User: The target is a bacterial transcriptional regulator.

Target sequence: MLHPLSETLFSEYRRRALGLLLLRPENAYHVREIARLTGTPPGTLHKELSKLANVGILTRARNGNQVIYQADRTCPIFEELASIMRKTSGLADVLAQAL

Starting nanobody, numbered sequentially along the chain: QVQLVESGGGLVQAGGSLRLSCAASGFTDSITIYRWYRQAPGKEREWVAAIRPSGGNPYYADSVKGRFTISRDNAKNTVYLQMNSLKPEDTAVYYCNVLSLGDDGIYDLYWGQGTQVTVSA

Co-folded model of the target and the binder:
């Protein structure tokens, strides 16, 4: 019940990525970290992350020899998207996975 | 070589003001996003403000809205943070951060060394 809105609005892998990244916007992760924290296959996750970065919801950046993804605070609808994720996915689920 | 040099930090009484600068040099690609972060002792680094040199409105964390103003001088590749009505809670090392767009559409990410801001009660 807590997630039927987000399951309707987003694909499962996109919902997991958005829940992690928009609720922890200070953190940048490379794809294997996101895959581990969200339980998503890395290859499928890469496709979703690339789509989100291409439209400006995430930043995709080099950090050393790794590529990292982070929520883009300059996205015009960042606060609205983060609020949706907060109301439908819950930060507690993300923090428990990070432990 | 790419360098980000922050300046303007210091000790100030609560209610006072400081202006931070971050001079960016050595960039061969256009800077796309300037950001300010801060880190208080024992806390995680937190985002403060962001601005795009290309235009548009700046963005602020809720904790600093109305008190801090981010601005830039594109000719000098310099970003500023005007900090007014400072509170002891603003005490932190302030970091400049820059994203520049590489030829492959992936950003290069750079951090400065930081400048200390201390706000006494």
């Amino acid at each position: 019940m807590l997630h039927p809105l987000s399951e309707t609005l987003f694909s499962e892998y996109r919902r997991r990525a958005l829940g992690l990244l928009l609720l922890r916007p200070e953190n940048a992760y490379h794809v294997r970290e996101i895959a581990r924290l969200t339980g998503t296959p890395p290859g499928t996750l890469h496709k979703e992350l690339s789509k989100l970065a291409n439209v400006g919801i995430l930043t995709r950046a080099r950090n050393g020899n790794q590529v990292i993804y982070q929520a883009d605070r300059t996205c015009p609808i960042f606060e609205e998207l983060a609020s949706i994720m907060r109301k439908t996915s819950g930060l507690a689920d993300v923090l428990a996975q990070a432990l | 070589q790419v360098q980000l040099v922050e300046s303007g930090g210091g000790l100030v009484q609560a209610g006072g003001s400081l202006r931070l600068s971050c001079a960016a040099s050595g960039f061969t690609d256009s800077i796309t996003i300037y950001r300010w972060y801060r880190q208080a002792p024992g806390k995680e680094r937190e985002w403060v403000a962001a601005i795009r040199p290309s235009g548009g409105n700046p963005y602020y964390a809720d904790s600093v809205k109305g008190r801090f103003t981010i601005s830039r001088d594109n000719a000098k590749n310099t970003v500023y943070l005007q900090m007014n009505s400072l509170k002891p809670e603003d005490t932190a090392v302030y970091y400049c951060n820059v994203l520049s767009l590489g030829d492959d559409g992936i950003y290069d990410l750079y951090w400065g060394q930081g400048t200390q801001v201390t706000v006494s009660a």

All structures and binding effects discussed here are inferred by computation, not observed.

The first round changes the binder's L109 to isoleucine. What happens?

Reply: L109, in CDR3, rests against the target's A61. L109I ranks higher and becomes the template, the design that later changes build on. I109 still meets A61, so the gain may come from how its differently branched side chain fits there.

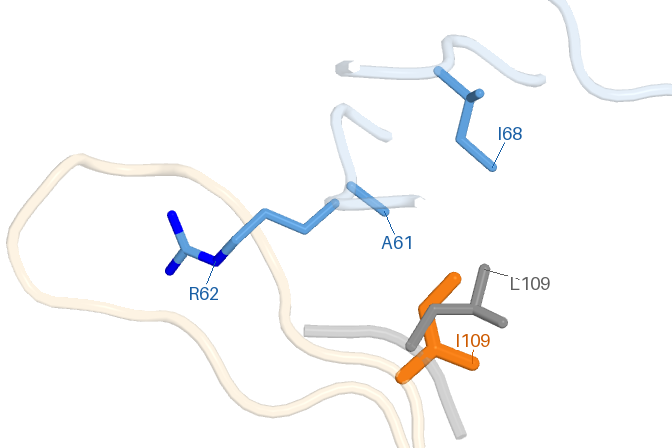
L109I beside the target's A61, R62 and I68, with the old side chain gray, the new one orange and target residues blue. Throughout, dashed lines are the polar contacts of just the one model drawn; the text counts only contacts that most of the models share.

User: What about D108T, next door?

Reply: The binder's D108 forms a salt bridge with the target's R62. This variant ranks far lower, and no reliable pose emerges. Threonine is uncharged, so losing the pairing with arginine is a likely cause.

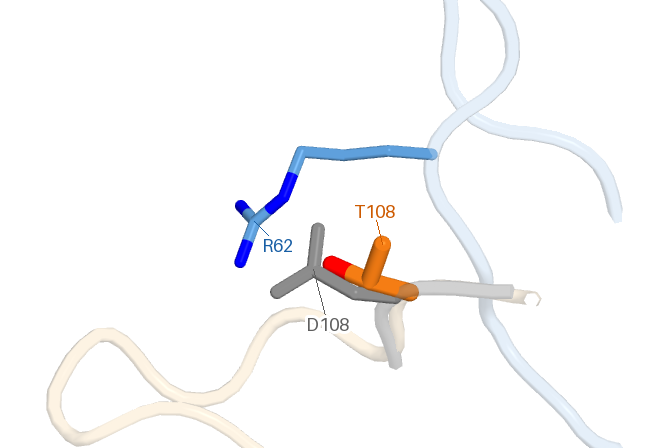
D108T laid onto the template's pose, near the target's R62.

User: How does I33T fare in CDR1?

Reply: I33 only grazes the target's T59, D72 and T74. With threonine, the design ranks lower. T33 makes no lasting contact, and the binder's L99 loses its packing against the target's T59. The larger, nonpolar isoleucine may help support neighbouring parts of the interface.

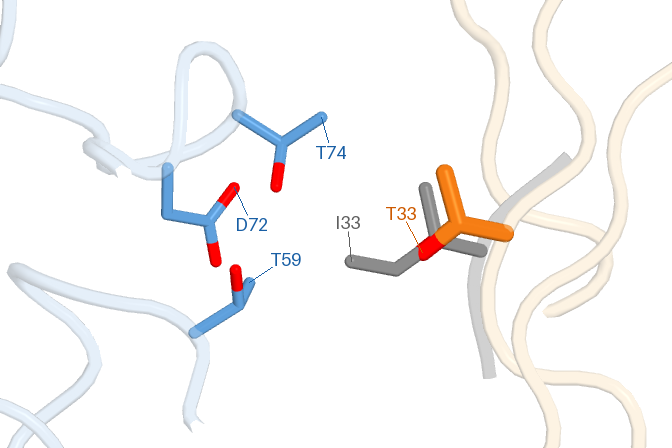
I33T with the target's T59, D72 and T74.

User: And I109Q?

Reply: The template's I109 sits against the target's A61. Glutamine ranks lower, so isoleucine stays. Q109 gives up that packing and merely brushes the target's R62 and I68. A polar amide is probably a poorer partner for alanine's methyl group than a hydrocarbon side chain is.

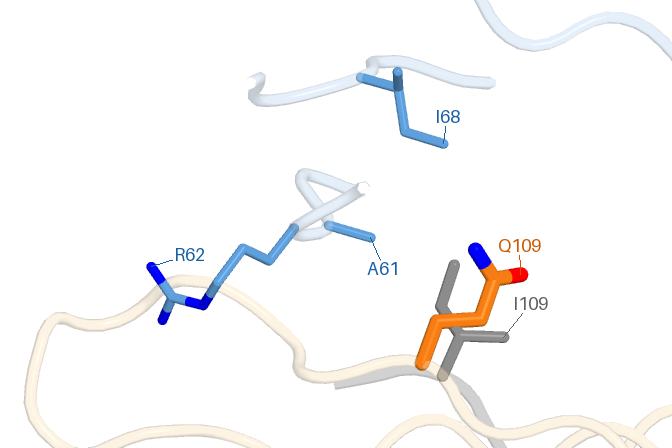
I109Q with the target's A61, R62 and I68.

User: What does R52Y do in CDR2?

Reply: R52 makes a salt bridge with the target's D72, and both hydrogen-bonds to and packs against its T74. The change ranks far lower, leaving the binder's placement uncertain. The lost polar contacts could matter, or the rigid tyrosine ring may not fit where a flexible arginine does.

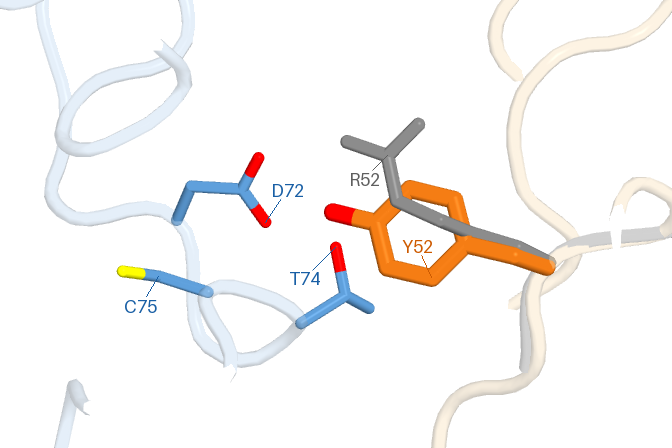
R52Y laid onto the template's pose, near the target's D72, T74 and C75.

User: Back in CDR3, what comes of S100I?

Reply: S100 has no persistent contact with the target. The ranking is about the same, and the template keeps serine. Isoleucine finds no partner either, which suggests that extra hydrophobic surface offers little at this position.

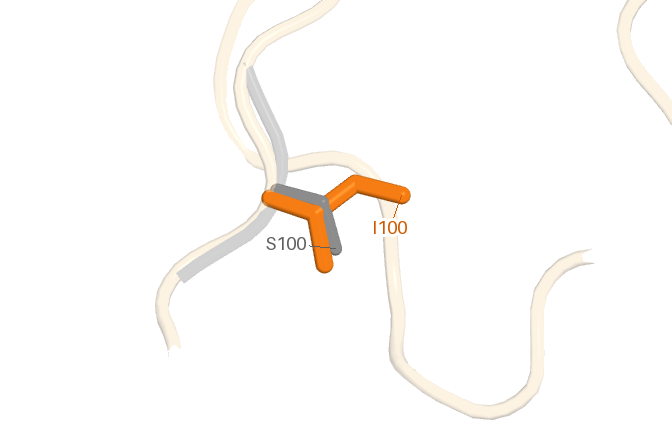
S100I, with no target residue close enough to be drawn.

User: How about Y107F?

Reply: Y107, in CDR3, lies along the target's strand at T59, R60 and A61, and its backbone hydrogen-bonds to the backbone of R60 and R62. Phenylalanine ranks roughly level and is not adopted. It keeps all these contacts, so the tyrosine hydroxyl appears dispensable.

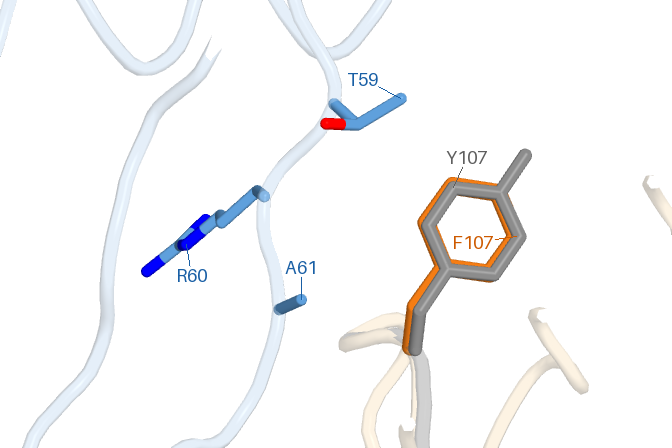
Y107F with the target's T59, R60 and A61.

User: And Y107W at the same position?

Reply: The template still has tyrosine against the target's T59, R60 and A61, with backbone bonds to the strand. Tryptophan ranks far lower and yields no trustworthy pose. Its double ring may be too bulky to fit while the backbones stay paired.

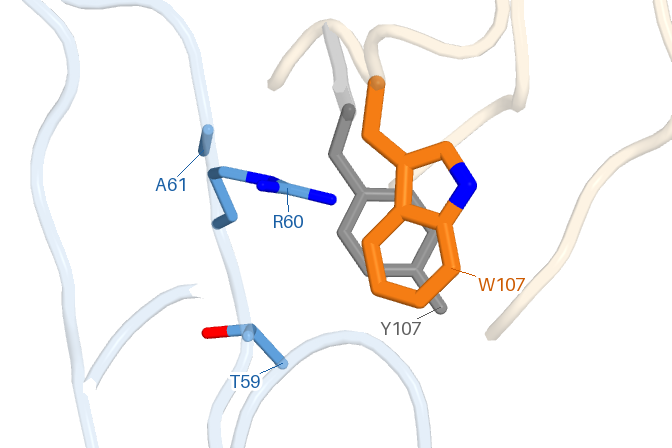
Y107W laid onto the template's pose, near the target's T59, R60 and A61.

User: What happens with G55T in CDR2?

Reply: G55 makes no stable contact with the target. The variant ranks higher, so the template now carries G55T along with L109I. T55 does not engage the target either. Elsewhere, the binder's I33 gains packing on the target's T74, while the binder's Y59 loses packing on the target's R73. These contacts do not clearly explain the gain, though threonine may restrict a loop that glycine leaves flexible.

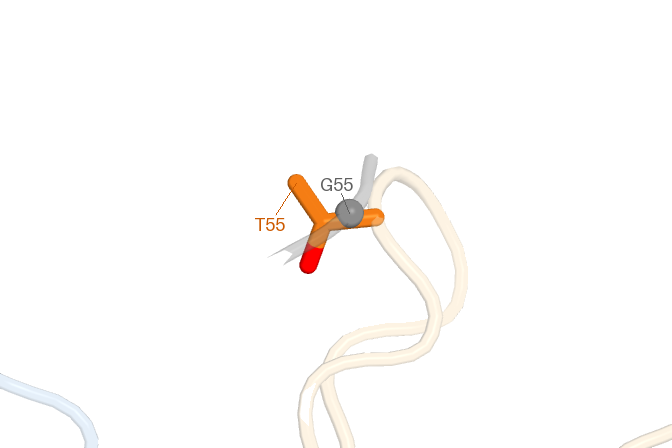
G55T, with no target residue near enough to be drawn.

User: Where does Y107A land?

Reply: Y107 covers the target's T59, R60 and A61 and pairs with that strand's backbone. Alanine ranks lower than the new template. It retains the backbone bonds to R60 and R62 and still meets A61, but the packing on T59 and R60 is gone. The ring therefore seems to add something that backbone pairing cannot supply.

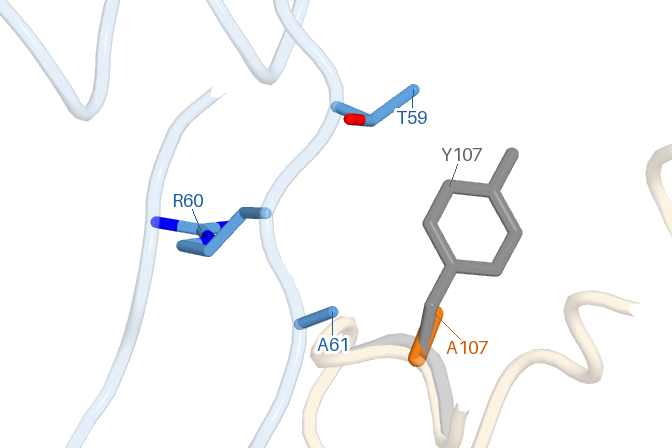
Y107A with the target's T59, R60 and A61.

User: What about R35K in CDR1?

Reply: R35 makes only glancing contact with the target's Q70. The ranking hardly moves, and arginine stays. K35 has no steady partner on the target, and the binder's I33 stops packing on the target's T74. Neither contact appears decisive.

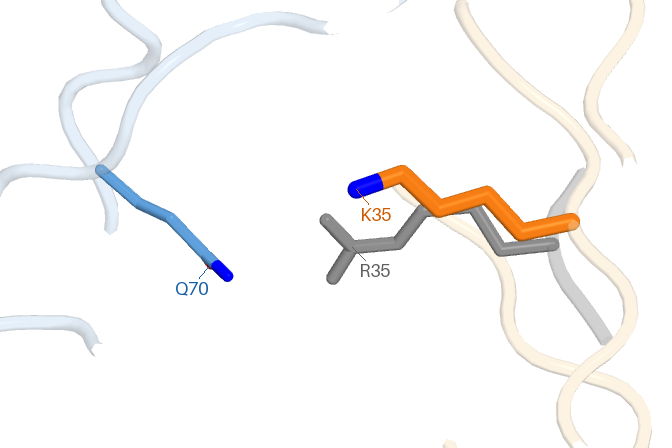
R35K with the target's Q70.

User: How does D104Y compare?

Reply: D104, in CDR3, forms a salt bridge with the target's R62, as the binder's D108 does. Tyrosine here ranks lower. Y104 makes no lasting contact with the target, so the design probably loses a useful charge pair and gets nothing from the ring in return.

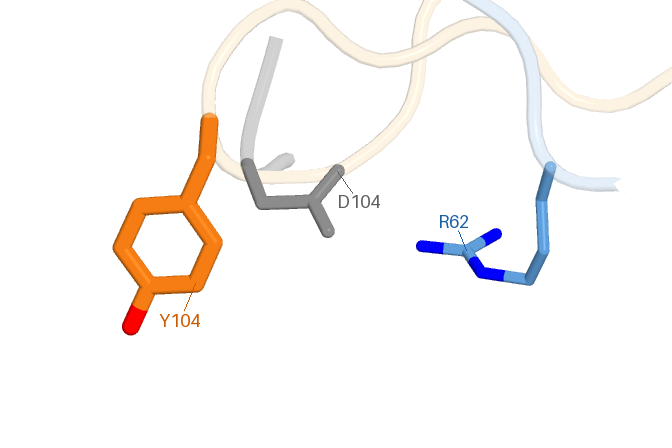
D104Y with the target's R62.

User: What does L99K do?

Reply: L99, also in CDR3, leans on the target's T59. The lysine variant ranks far lower, with no dependable pose to inspect. A plausible reason is that it puts a charge, which is costly to shield from water, where leucine provides nonpolar packing.

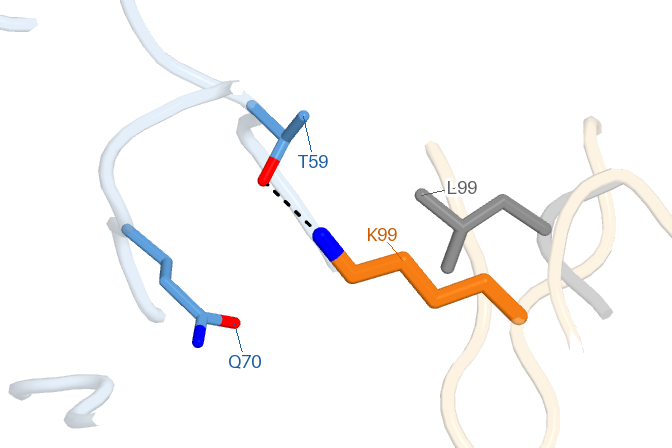
L99K with the target's T59 and Q70.

User: Returning to CDR2, how does R52H fare?

Reply: R52 pairs with the target's D72 and meets its T74 through a hydrogen bond and packing. Histidine ranks about even, and the template is unchanged. H52 keeps only the packing on T74, while the binder's I33 loses its own packing there. The salt bridge and hydrogen bond thus seem nonessential, which points to size or shape as tyrosine's problem in the earlier round.

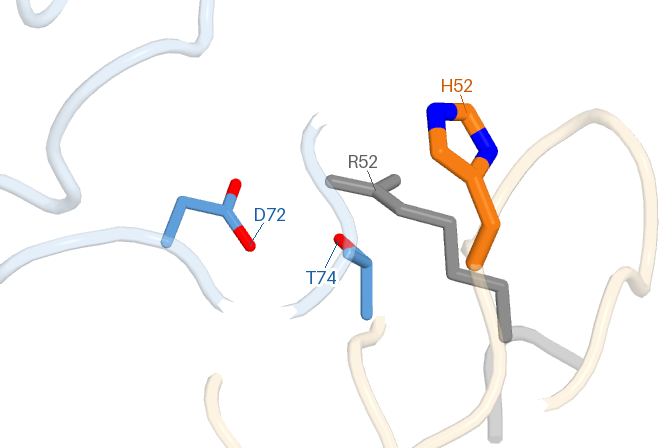
R52H with the target's D72 and T74.

User: And R52Y, now that the template includes G55T?

Reply: R52 has the same contacts with the target's D72 and T74 as before. Once again tyrosine ranks far lower, and the binder cannot be placed with confidence. Since the smaller histidine is tolerated, the longer ring probably fits poorly with either residue at binder position 55.

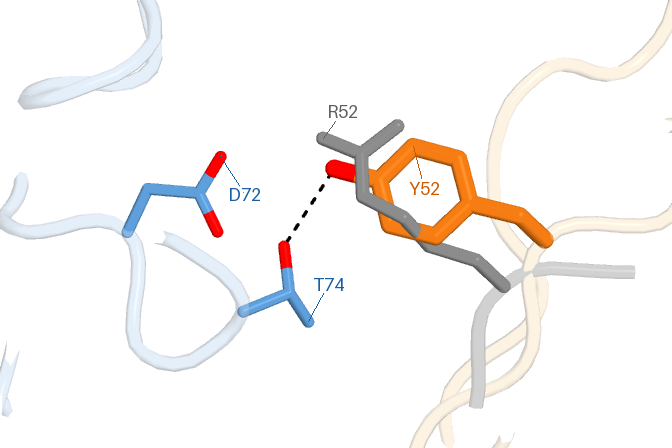
R52Y with the target's D72 and T74.

User: What comes of Y59S?

Reply: The binder's Y59, in CDR2, rests on the target's T74 and hydrogen-bonds to its backbone. Serine leaves the ranking essentially where it is and is not carried forward. S59 instead packs against the target's R73 and bonds to that backbone, while the binder's I33 loses its packing on T74. The new contacts may offset the lost ones.

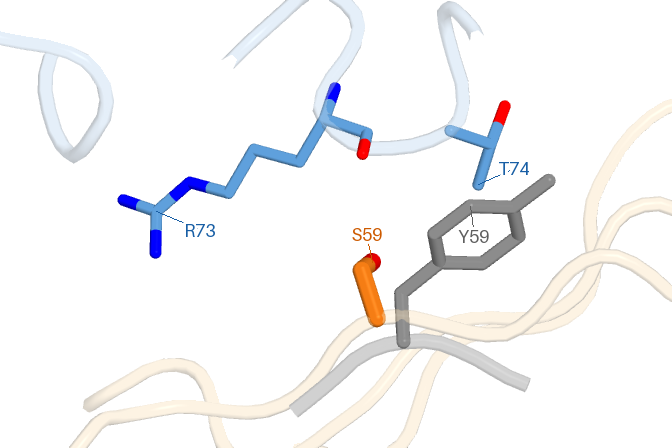
Y59S with the target's R73 and T74.

User: Which design comes out best overall?

Reply: The template carrying L109I and G55T does. It ranks far higher than the starting nanobody, and its interface is predicted with moderate confidence.

Final sequence: QVQLVESGGGLVQAGGSLRLSCAASGFTDSITIYRWYRQAPGKEREWVAAIRPSTGNPYYADSVKGRFTISRDNAKNTVYLQMNSLKPEDTAVYYCNVLSLGDDGIYDIYWGQGTQVTVSA

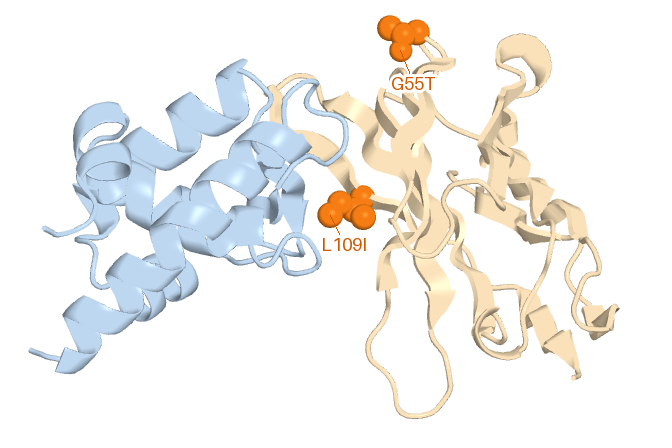
The whole final complex, with the target pale blue, the binder pale orange and the side chains changed by L109I and G55T as orange spheres.

User: What does this target want from a binder?

Reply: The predictions favor a CDR3 that lies along the target's strand from T59 to R62, with the binder's I106 packed against it and position 107 paired to its backbone. At 107 they prefer a single aromatic ring, tyrosine or phenylalanine. They also favor nonpolar leucine at binder position 99 against the target's T59, isoleucine at 109 against its A61, and aspartates at 104 and 108 facing its R62.

A second patch is the target's loop from D72 to T74, met by the binder's I33, R52 and Y59 and by the framework residue W47, which no round changes. Here binder position 52 accepts arginine or histidine, 59 accepts tyrosine or serine, and 33 does better with isoleucine than threonine. Threonine is favored over glycine at 55, even without steady target contact.

The changes to avoid, for predicted binding, are removing either of those aspartates, putting polar or charged side chains at 33, 99 or 109, shrinking 107 to alanine, and introducing tryptophan at 107 or tyrosine at 52.